# Nanobody substitutions against a DUF5655 domain-containing protein

The target is a DUF5655 domain-containing protein from Paracoccaceae.

Target sequence: MKIADLRDEIVAAEAKAAFDVLVDGFAALAGFSVQAHEQGFLNSLRIRRGDDFCFAAIPNDEWVLAYIRRPELRRGQLTPESVMAAFPEARLNNKGEIILRIRDAATAARWLEMIRAVA

Starting nanobody, numbered sequentially along the chain: EVQLVESGGGLVQAGGSLRLSCAASGFTIKNDQTTWYRQAPGKEREWVAAIVIGDTRLYADSVKGRFTISRDNSKNTVYLQMNSLKPEDTAVYYCNVFRELSGPISIEYWGQGTQVTVSS

All structures and binding effects here are computational predictions, and none comes from an experiment.

## Round 1: E100R

What happens when the binder's E100, in CDR3, reverses its charge?

Predicted affinity decreases sharply, and the starting design remains the running best. E100 packs against target N93 and N94 and hydrogen-bonds to both the side chain and backbone of N94. The variant has no reliable docked position. Arginine is longer and donates hydrogen bonds where glutamate accepts them, so it probably cannot reproduce this fit.

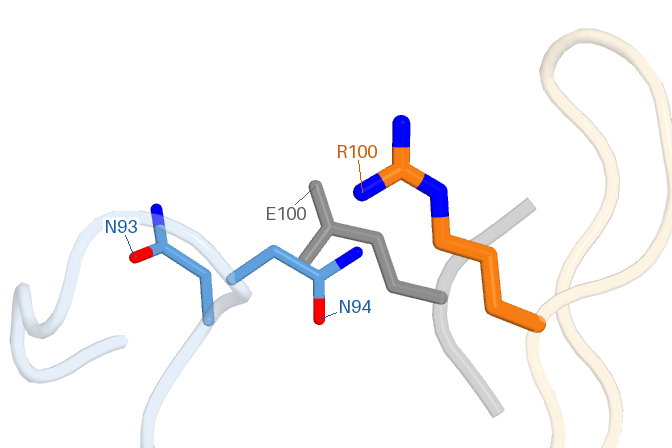
E100R overlaid on the earlier pose, with the old side chain in gray, the new one in orange and target N93 and N94 in blue. Only one of the repeated predictions is pictured each time, with dashes for its possible hydrogen bonds; the text follows the consensus of the predictions, so the two can differ.

## Round 2: Q33W

How does tryptophan fare in place of Q33 in CDR1?

Q33W is predicted to impair binding severely and is dropped. Q33 lies against target R91 and hydrogen-bonds to the backbone of L92, both on a strand. With tryptophan, the model cannot place the binder confidently. A large, rigid ring may be unable to meet that backbone as a slender amide does.

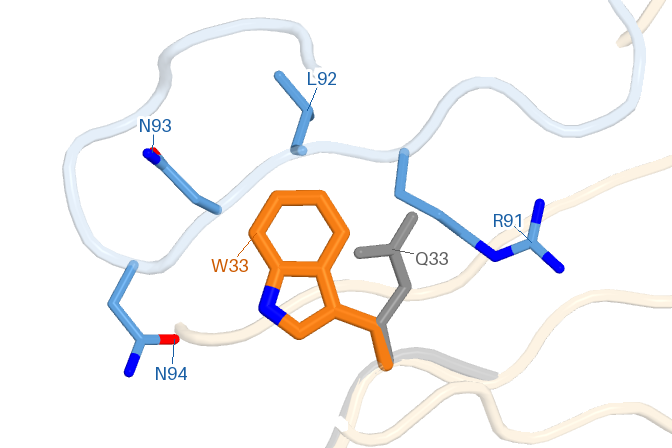
Q33W overlaid on the earlier pose, with target R91, L92, N93 and N94.

## Round 3: Q33L+F98D

What follows from leucine at 33 together with aspartate at 98 in CDR3?

The pair is expected to reduce affinity greatly, so neither is kept. Leucine lacks the amide that Q33 offers to target L92, and aspartate removes the ring that F98 rests on target R91 and I99. No dependable complex emerges, and the blame cannot be divided between the substitutions.

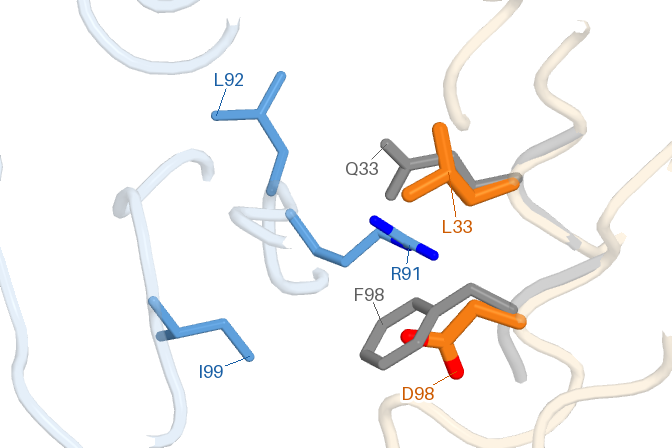
Q33L+F98D overlaid on the earlier pose, with target R91, L92 and I99.

## Round 4: I53T+R57K

What is the effect of threonine at 53 and lysine at 57, both in CDR2?

Predicted affinity is about the same, and the running best stands. Binder position 53 only grazes target N94, and position 57 only grazes target E81, before and after. Such peripheral side chains probably contribute little.

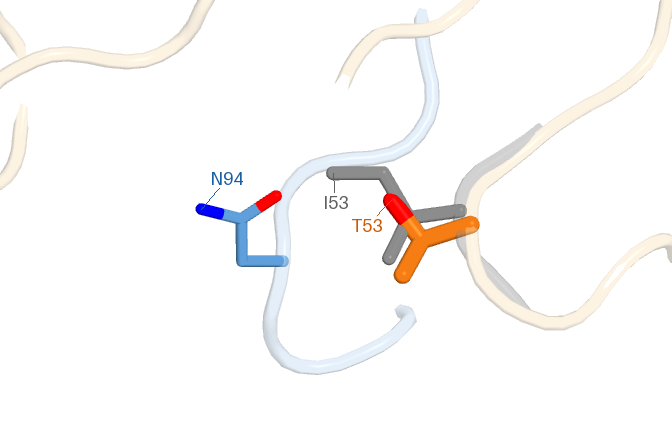
I53T beside target N94.

## Round 5: Q33M

How does methionine, close to glutamine in size, behave at 33?

By the model, this variant is far less likely to bind, and it is set aside. Its placement on the target is uncertain. Methionine could plausibly pack on target R91, but it cannot replace the hydrogen bond from Q33 to the L92 backbone. Taken with Q33W, this suggests that the amide matters as well as size.

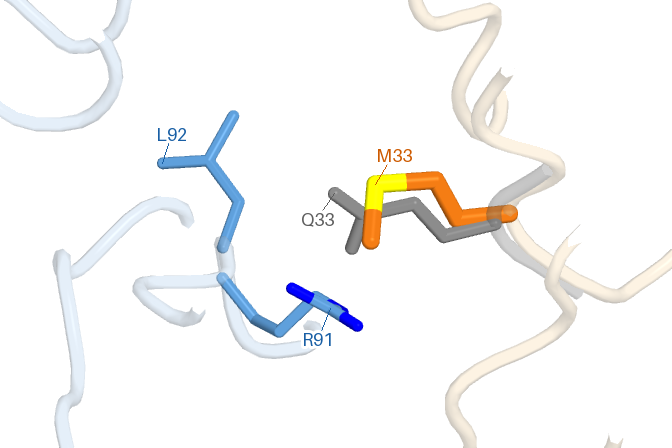
Q33M overlaid on the earlier pose, with target R91 and L92.

## Round 6: Y59F

What does removing the hydroxyl from Y59 in CDR2 do?

Y59F leaves predicted binding essentially unchanged and is not adopted. This binder residue hydrogen-bonds to target E81 through its backbone, and F59 does the same. A main-chain contact can survive a change of side chain, which likely explains the tolerance.

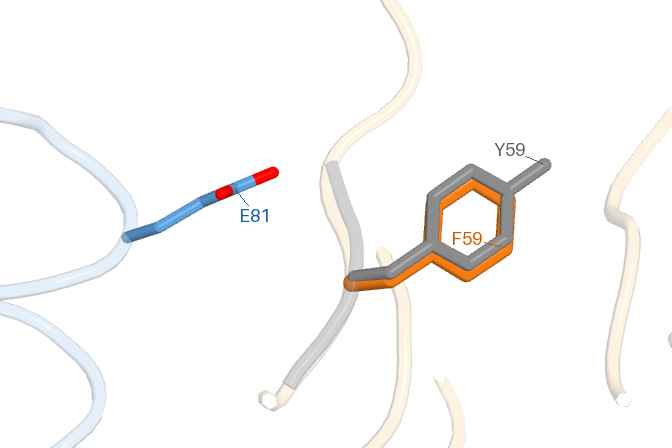
Y59F beside target E81.

## Round 7: L58V

What if the neighboring L58 is shortened to valine?

The variant is predicted to bind much more weakly, so L58 stays. Leucine packs against P80 and E81 on a target helix, whereas the valine variant yields no trustworthy pose. Valine is also hydrophobic, but it branches closer to the backbone and may fall short of the helix.

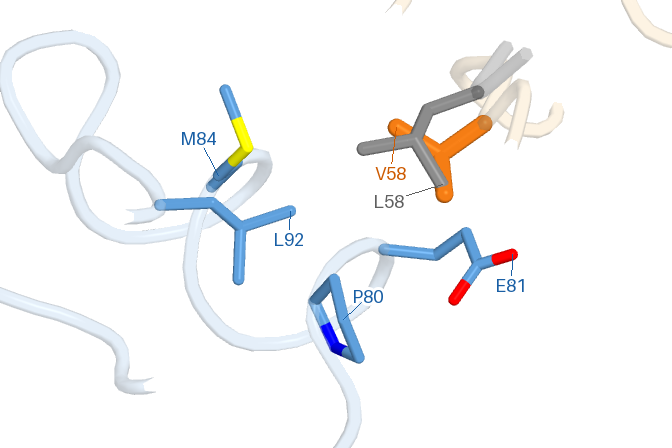
L58V with target P80, E81, M84 and L92.

## Round 8: R57S+E108L

How does the binder respond to serine at 57 and leucine at 108 in CDR3?

Predicted affinity hardly moves, and the starting design is still the running best. Position 57 remains marginal to target E81. The salt bridge from E108 to target R91 disappears, with L108 just brushing that arginine.

Elsewhere, binder W47 gains packing on target P88, and binder L58 on target M84. Binder R45 loses its salt bridge to E89, and W47 its hydrogen bond to the M84 backbone. The new packing may offset the lost polar contacts.

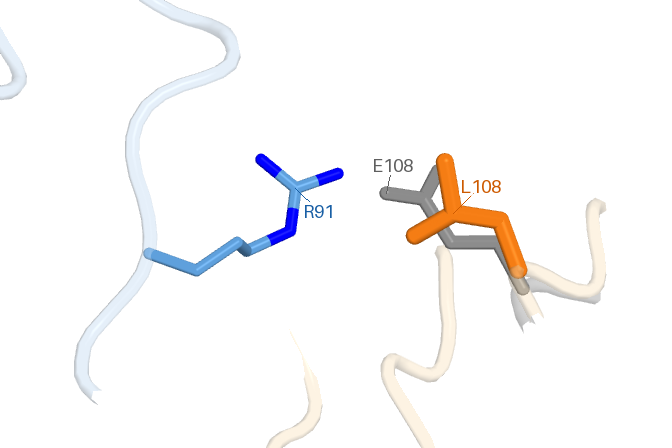
E108L beside target R91.

## Round 9: F98Q

What comes of exchanging F98 for glutamine?

A large drop in affinity is predicted, and the substitution is discarded. The phenyl ring packs on target R91 and I99, and without it the model finds no convincing arrangement. A flexible, polar side chain is probably a poor replacement for a flat face that suits both arginine and isoleucine.

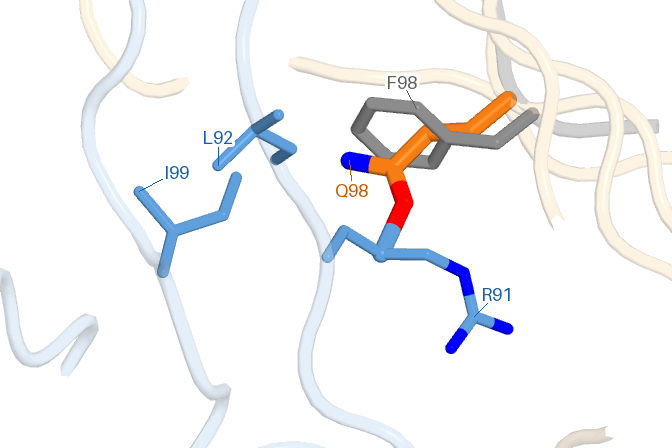
F98Q with target R91, L92 and I99.

## Round 10: F98Y

And what does tyrosine do at the same position?

The variant is predicted to bind about as tightly as the running best, which keeps F98. Y98 still packs on target R91 and I99, suggesting that the aromatic ring is the useful feature. Binder R45 loses its salt bridge to E89, and binder E100 loses its N93 packing and its hydrogen bond to the N94 side chain, at little apparent cost.

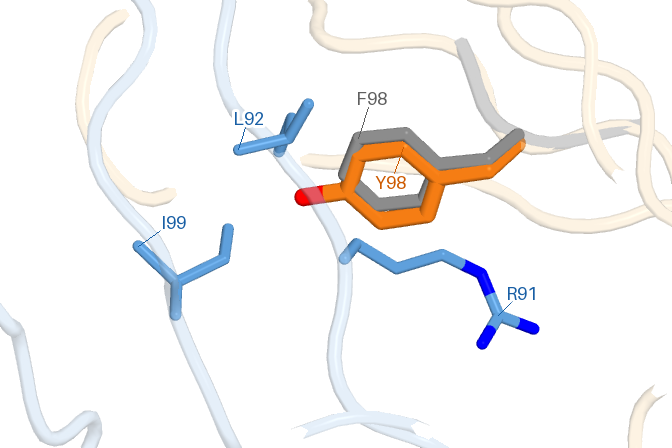
F98Y with target R91, L92 and I99.

## Round 11: S106F

What happens when S106 in CDR3 becomes phenylalanine?

S106F is expected to enhance affinity, and this variant becomes the running best. Serine hydrogen-bonds to target R101, while phenylalanine packs on L65 and I99, hydrophobic residues on the target's strands. Binder Q33 also gains packing on L92. Covering the nonpolar patch appears to be worth more than the serine's hydrogen bond.

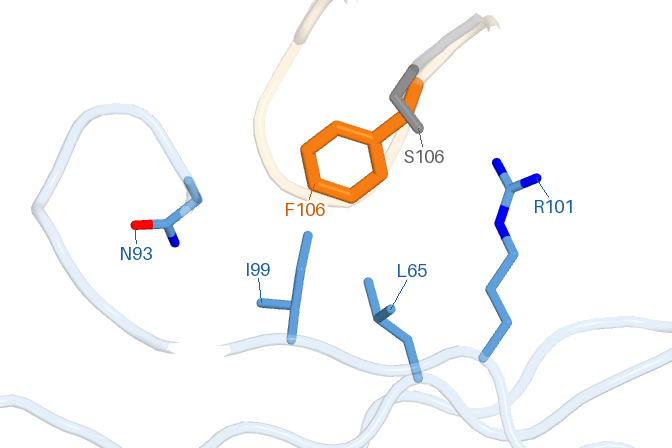
S106F with target L65, N93, I99 and R101.

## Round 12: E108P

With F106 in place, how does proline fare at 108?

Predicted affinity falls steeply, so E108 is retained. Its salt bridge to target R91 is impossible for proline, and the binder's position becomes uncertain. The earlier variant containing E108L tolerated losing that bridge, so charge may not be the whole explanation. Proline's restricted backbone could also distort CDR3.

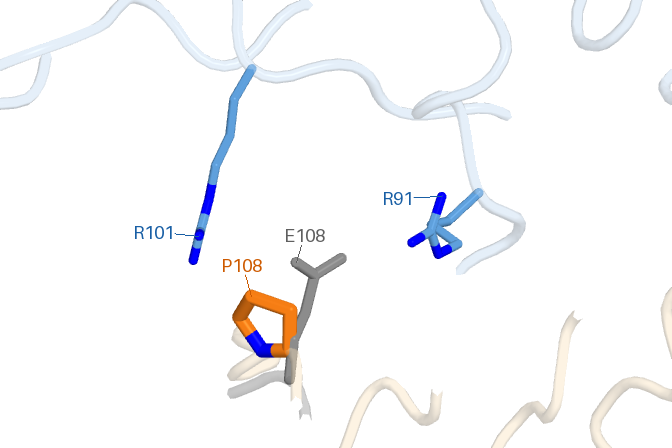
E108P overlaid on the earlier pose, with target R91 and R101.

## Round 13: E108Q

What about glutamine, the neutral counterpart of glutamate, at 108?

The model rates this variant far less likely to bind, and the running best is unchanged. Glutamine keeps the shape of E108 but cannot form its salt bridge to target R91, and no reliable pose results. The contacts do not explain why leucine was tolerated, although that variant also carried R57S and lacked F106.

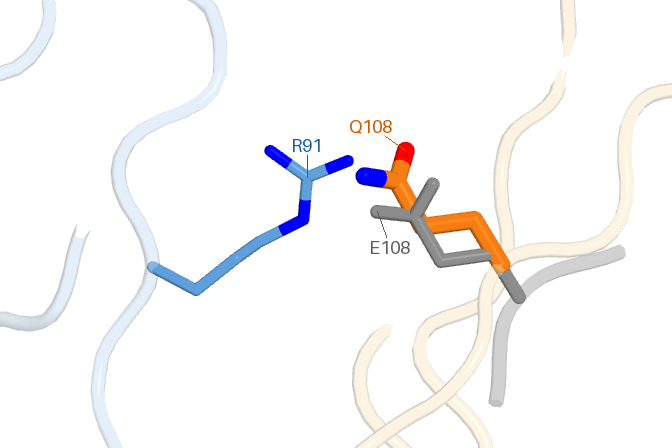
E108Q overlaid on the earlier pose, with target R91.

## Round 14: F106T

How does threonine compare with phenylalanine at 106?

F106T is predicted to impair binding, and F106 is kept. T106 hydrogen-bonds to target R101 through both its backbone and side chain, but gives up the packing on L65 and I99. As with serine, a small polar residue seems to offer less here than a large hydrophobic one.

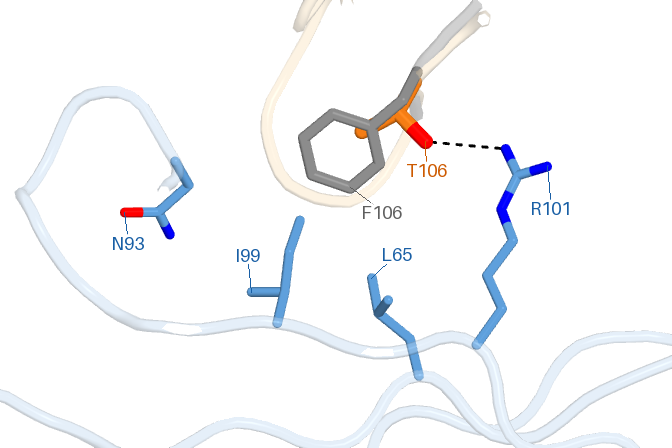
F106T with target L65, N93, I99 and R101.

## Round 15: E100R+P104M

What results from combining arginine at 100 with methionine at 104 in CDR3?

Much weaker binding is predicted, and both substitutions are dropped. In the running best, E100 packs on and hydrogen-bonds to target N94, while P104 sits against target L42 and I58. The variant cannot be docked with confidence. E100R alone was already very unfavorable in the model, so this round says little about methionine at 104.

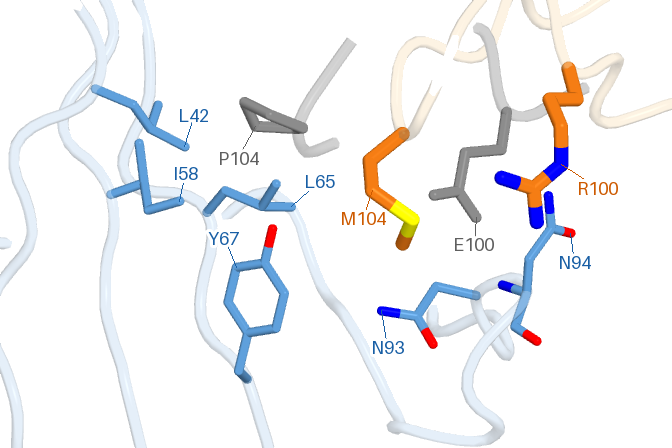
E100R+P104M overlaid on the earlier pose, with target L42, I58, L65, Y67, N93 and N94.

## Round 16: T35L+V52M

What do leucine at 35 in CDR1 and methionine at 52 in CDR2 do together?

This variant is predicted to bind more tightly and takes over as the running best, with F106 retained. T35 scarcely reaches target M84, whereas L35 packs on R91. M52 packs on target L92 as valine did, and binder Q33 loses its packing there. Added nonpolar contact with R91 is a plausible reason, but neither substitution is tested alone, so the credit belongs to the pair.

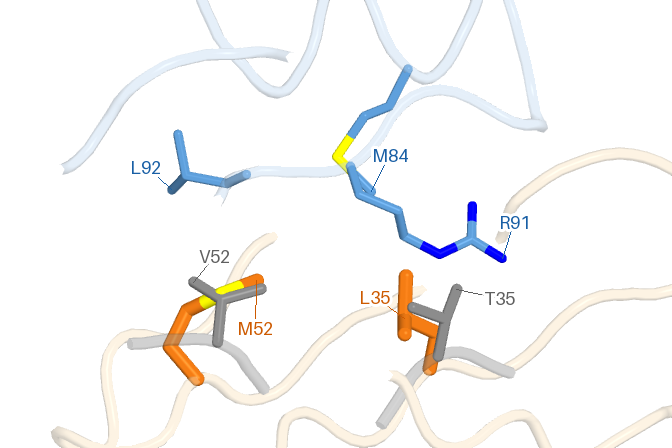
T35L+V52M with target M84, R91 and L92.

## Round 17: N96W

How does tryptophan behave in place of N96 in CDR3?

N96W is expected to reduce affinity substantially and is not carried forward. N96 hydrogen-bonds to target R91, while W96 makes only glancing contact. Framework residue Y37 of the binder also loses its packing on R91, although binder R45 regains its salt bridge to E89. The bulky ring probably disturbs the close fit around R91.

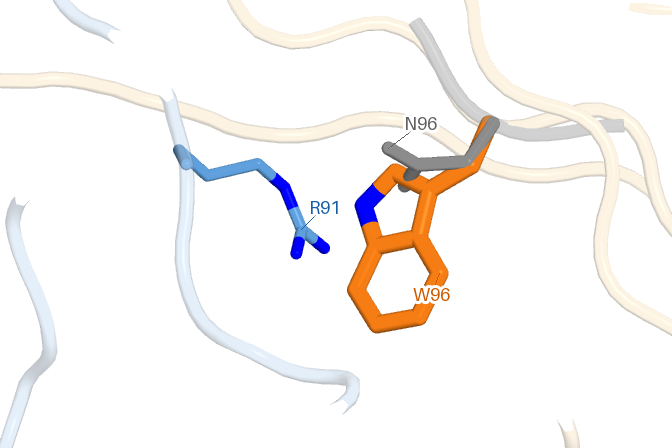
N96W beside target R91.

## Round 18: F98V

What is the effect of valine at 98?

Predicted affinity decreases markedly, leaving the running best as it is. V98 still packs on target R91 but no longer reaches I99. Together with the glutamine and tyrosine results, this suggests that hydrophobicity alone is insufficient and that the position needs a ring broad enough to span both residues.

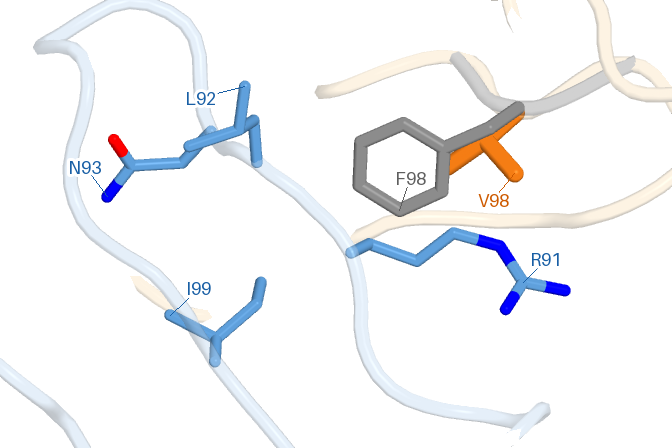
F98V with target R91, L92, N93 and I99.

## Round 19: G103A+F106R

What happens with alanine at 103 and arginine at 106, both in CDR3?

The combination is predicted to impair binding greatly, and neither substitution is kept. G103 lies at the fringe of target Y67. In the running best, F106 packs on target L65, I99 and R101, and its backbone hydrogen-bonds to R101. The variant has no credible pose. Arginine would bring positive charge to a hydrophobic patch beside another arginine, and alanine could strain the loop, but their effects cannot be separated.

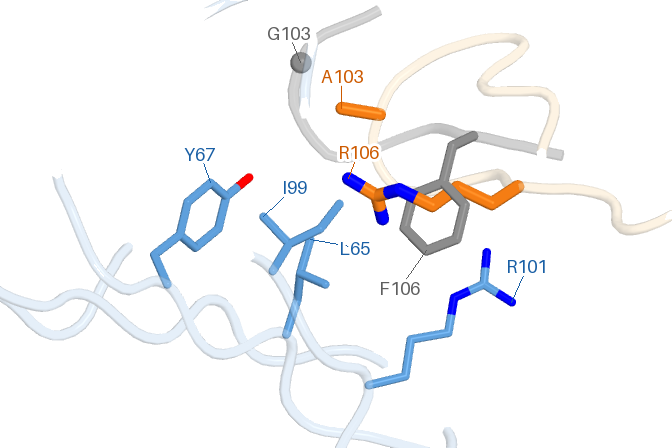
G103A+F106R overlaid on the earlier pose, with target L65, Y67, I99 and R101.

## The resulting design

The overall best design carries T35L+V52M+S106F. It is predicted to bind more tightly than the starting nanobody, and its interface is modelled with confidence.

Final sequence: EVQLVESGGGLVQAGGSLRLSCAASGFTIKNDQTLWYRQAPGKEREWVAAIMIGDTRLYADSVKGRFTISRDNSKNTVYLQMNSLKPEDTAVYYCNVFRELSGPIFIEYWGQGTQVTVSS

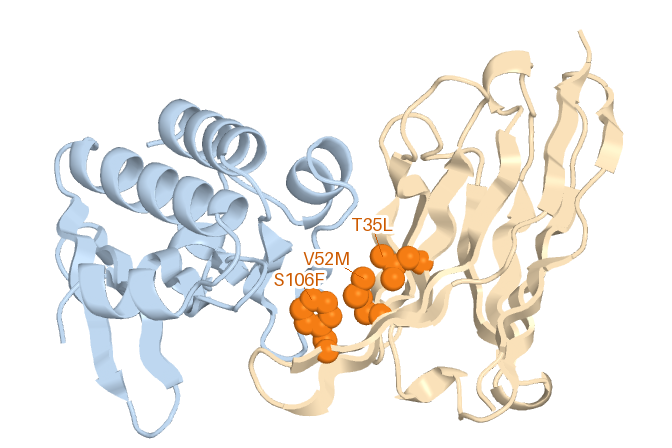
The whole final complex, with the target in pale blue, the binder in pale orange and the side chains that differ from the start as orange spheres.

## What this target wants from a binder

The predictions favor a binder that surrounds target R91 with both packing and polar partners. Binder L35, Y37 and F98 pack against it, Y37 and N96 hydrogen-bond to it, and E108 forms a salt bridge. Position 98 does best with an aromatic ring that also reaches target I99. Glutamate is the safest choice at 108, although leucine is tolerated in one combination.

On the target's hydrophobic strand residues, the predictions favor nonpolar cover: F106 on L65 and I99, P104 on L42 and I58, and M52 on L92. Binder L58 and W47 rest against the helix around target E81. Polar residues are preferred where they meet the target's backbone, with Q33 at L92 and E100 at N94. Positions 53, 57 and 59 tolerate the substitutions tried.

The predictions argue against replacing the amide at 33 with a hydrophobic side chain, shortening L58, adding bulk at 96 or removing the ring at 98. They also disfavor arginine at 100, a small polar residue at 106, and proline or glutamine at 108.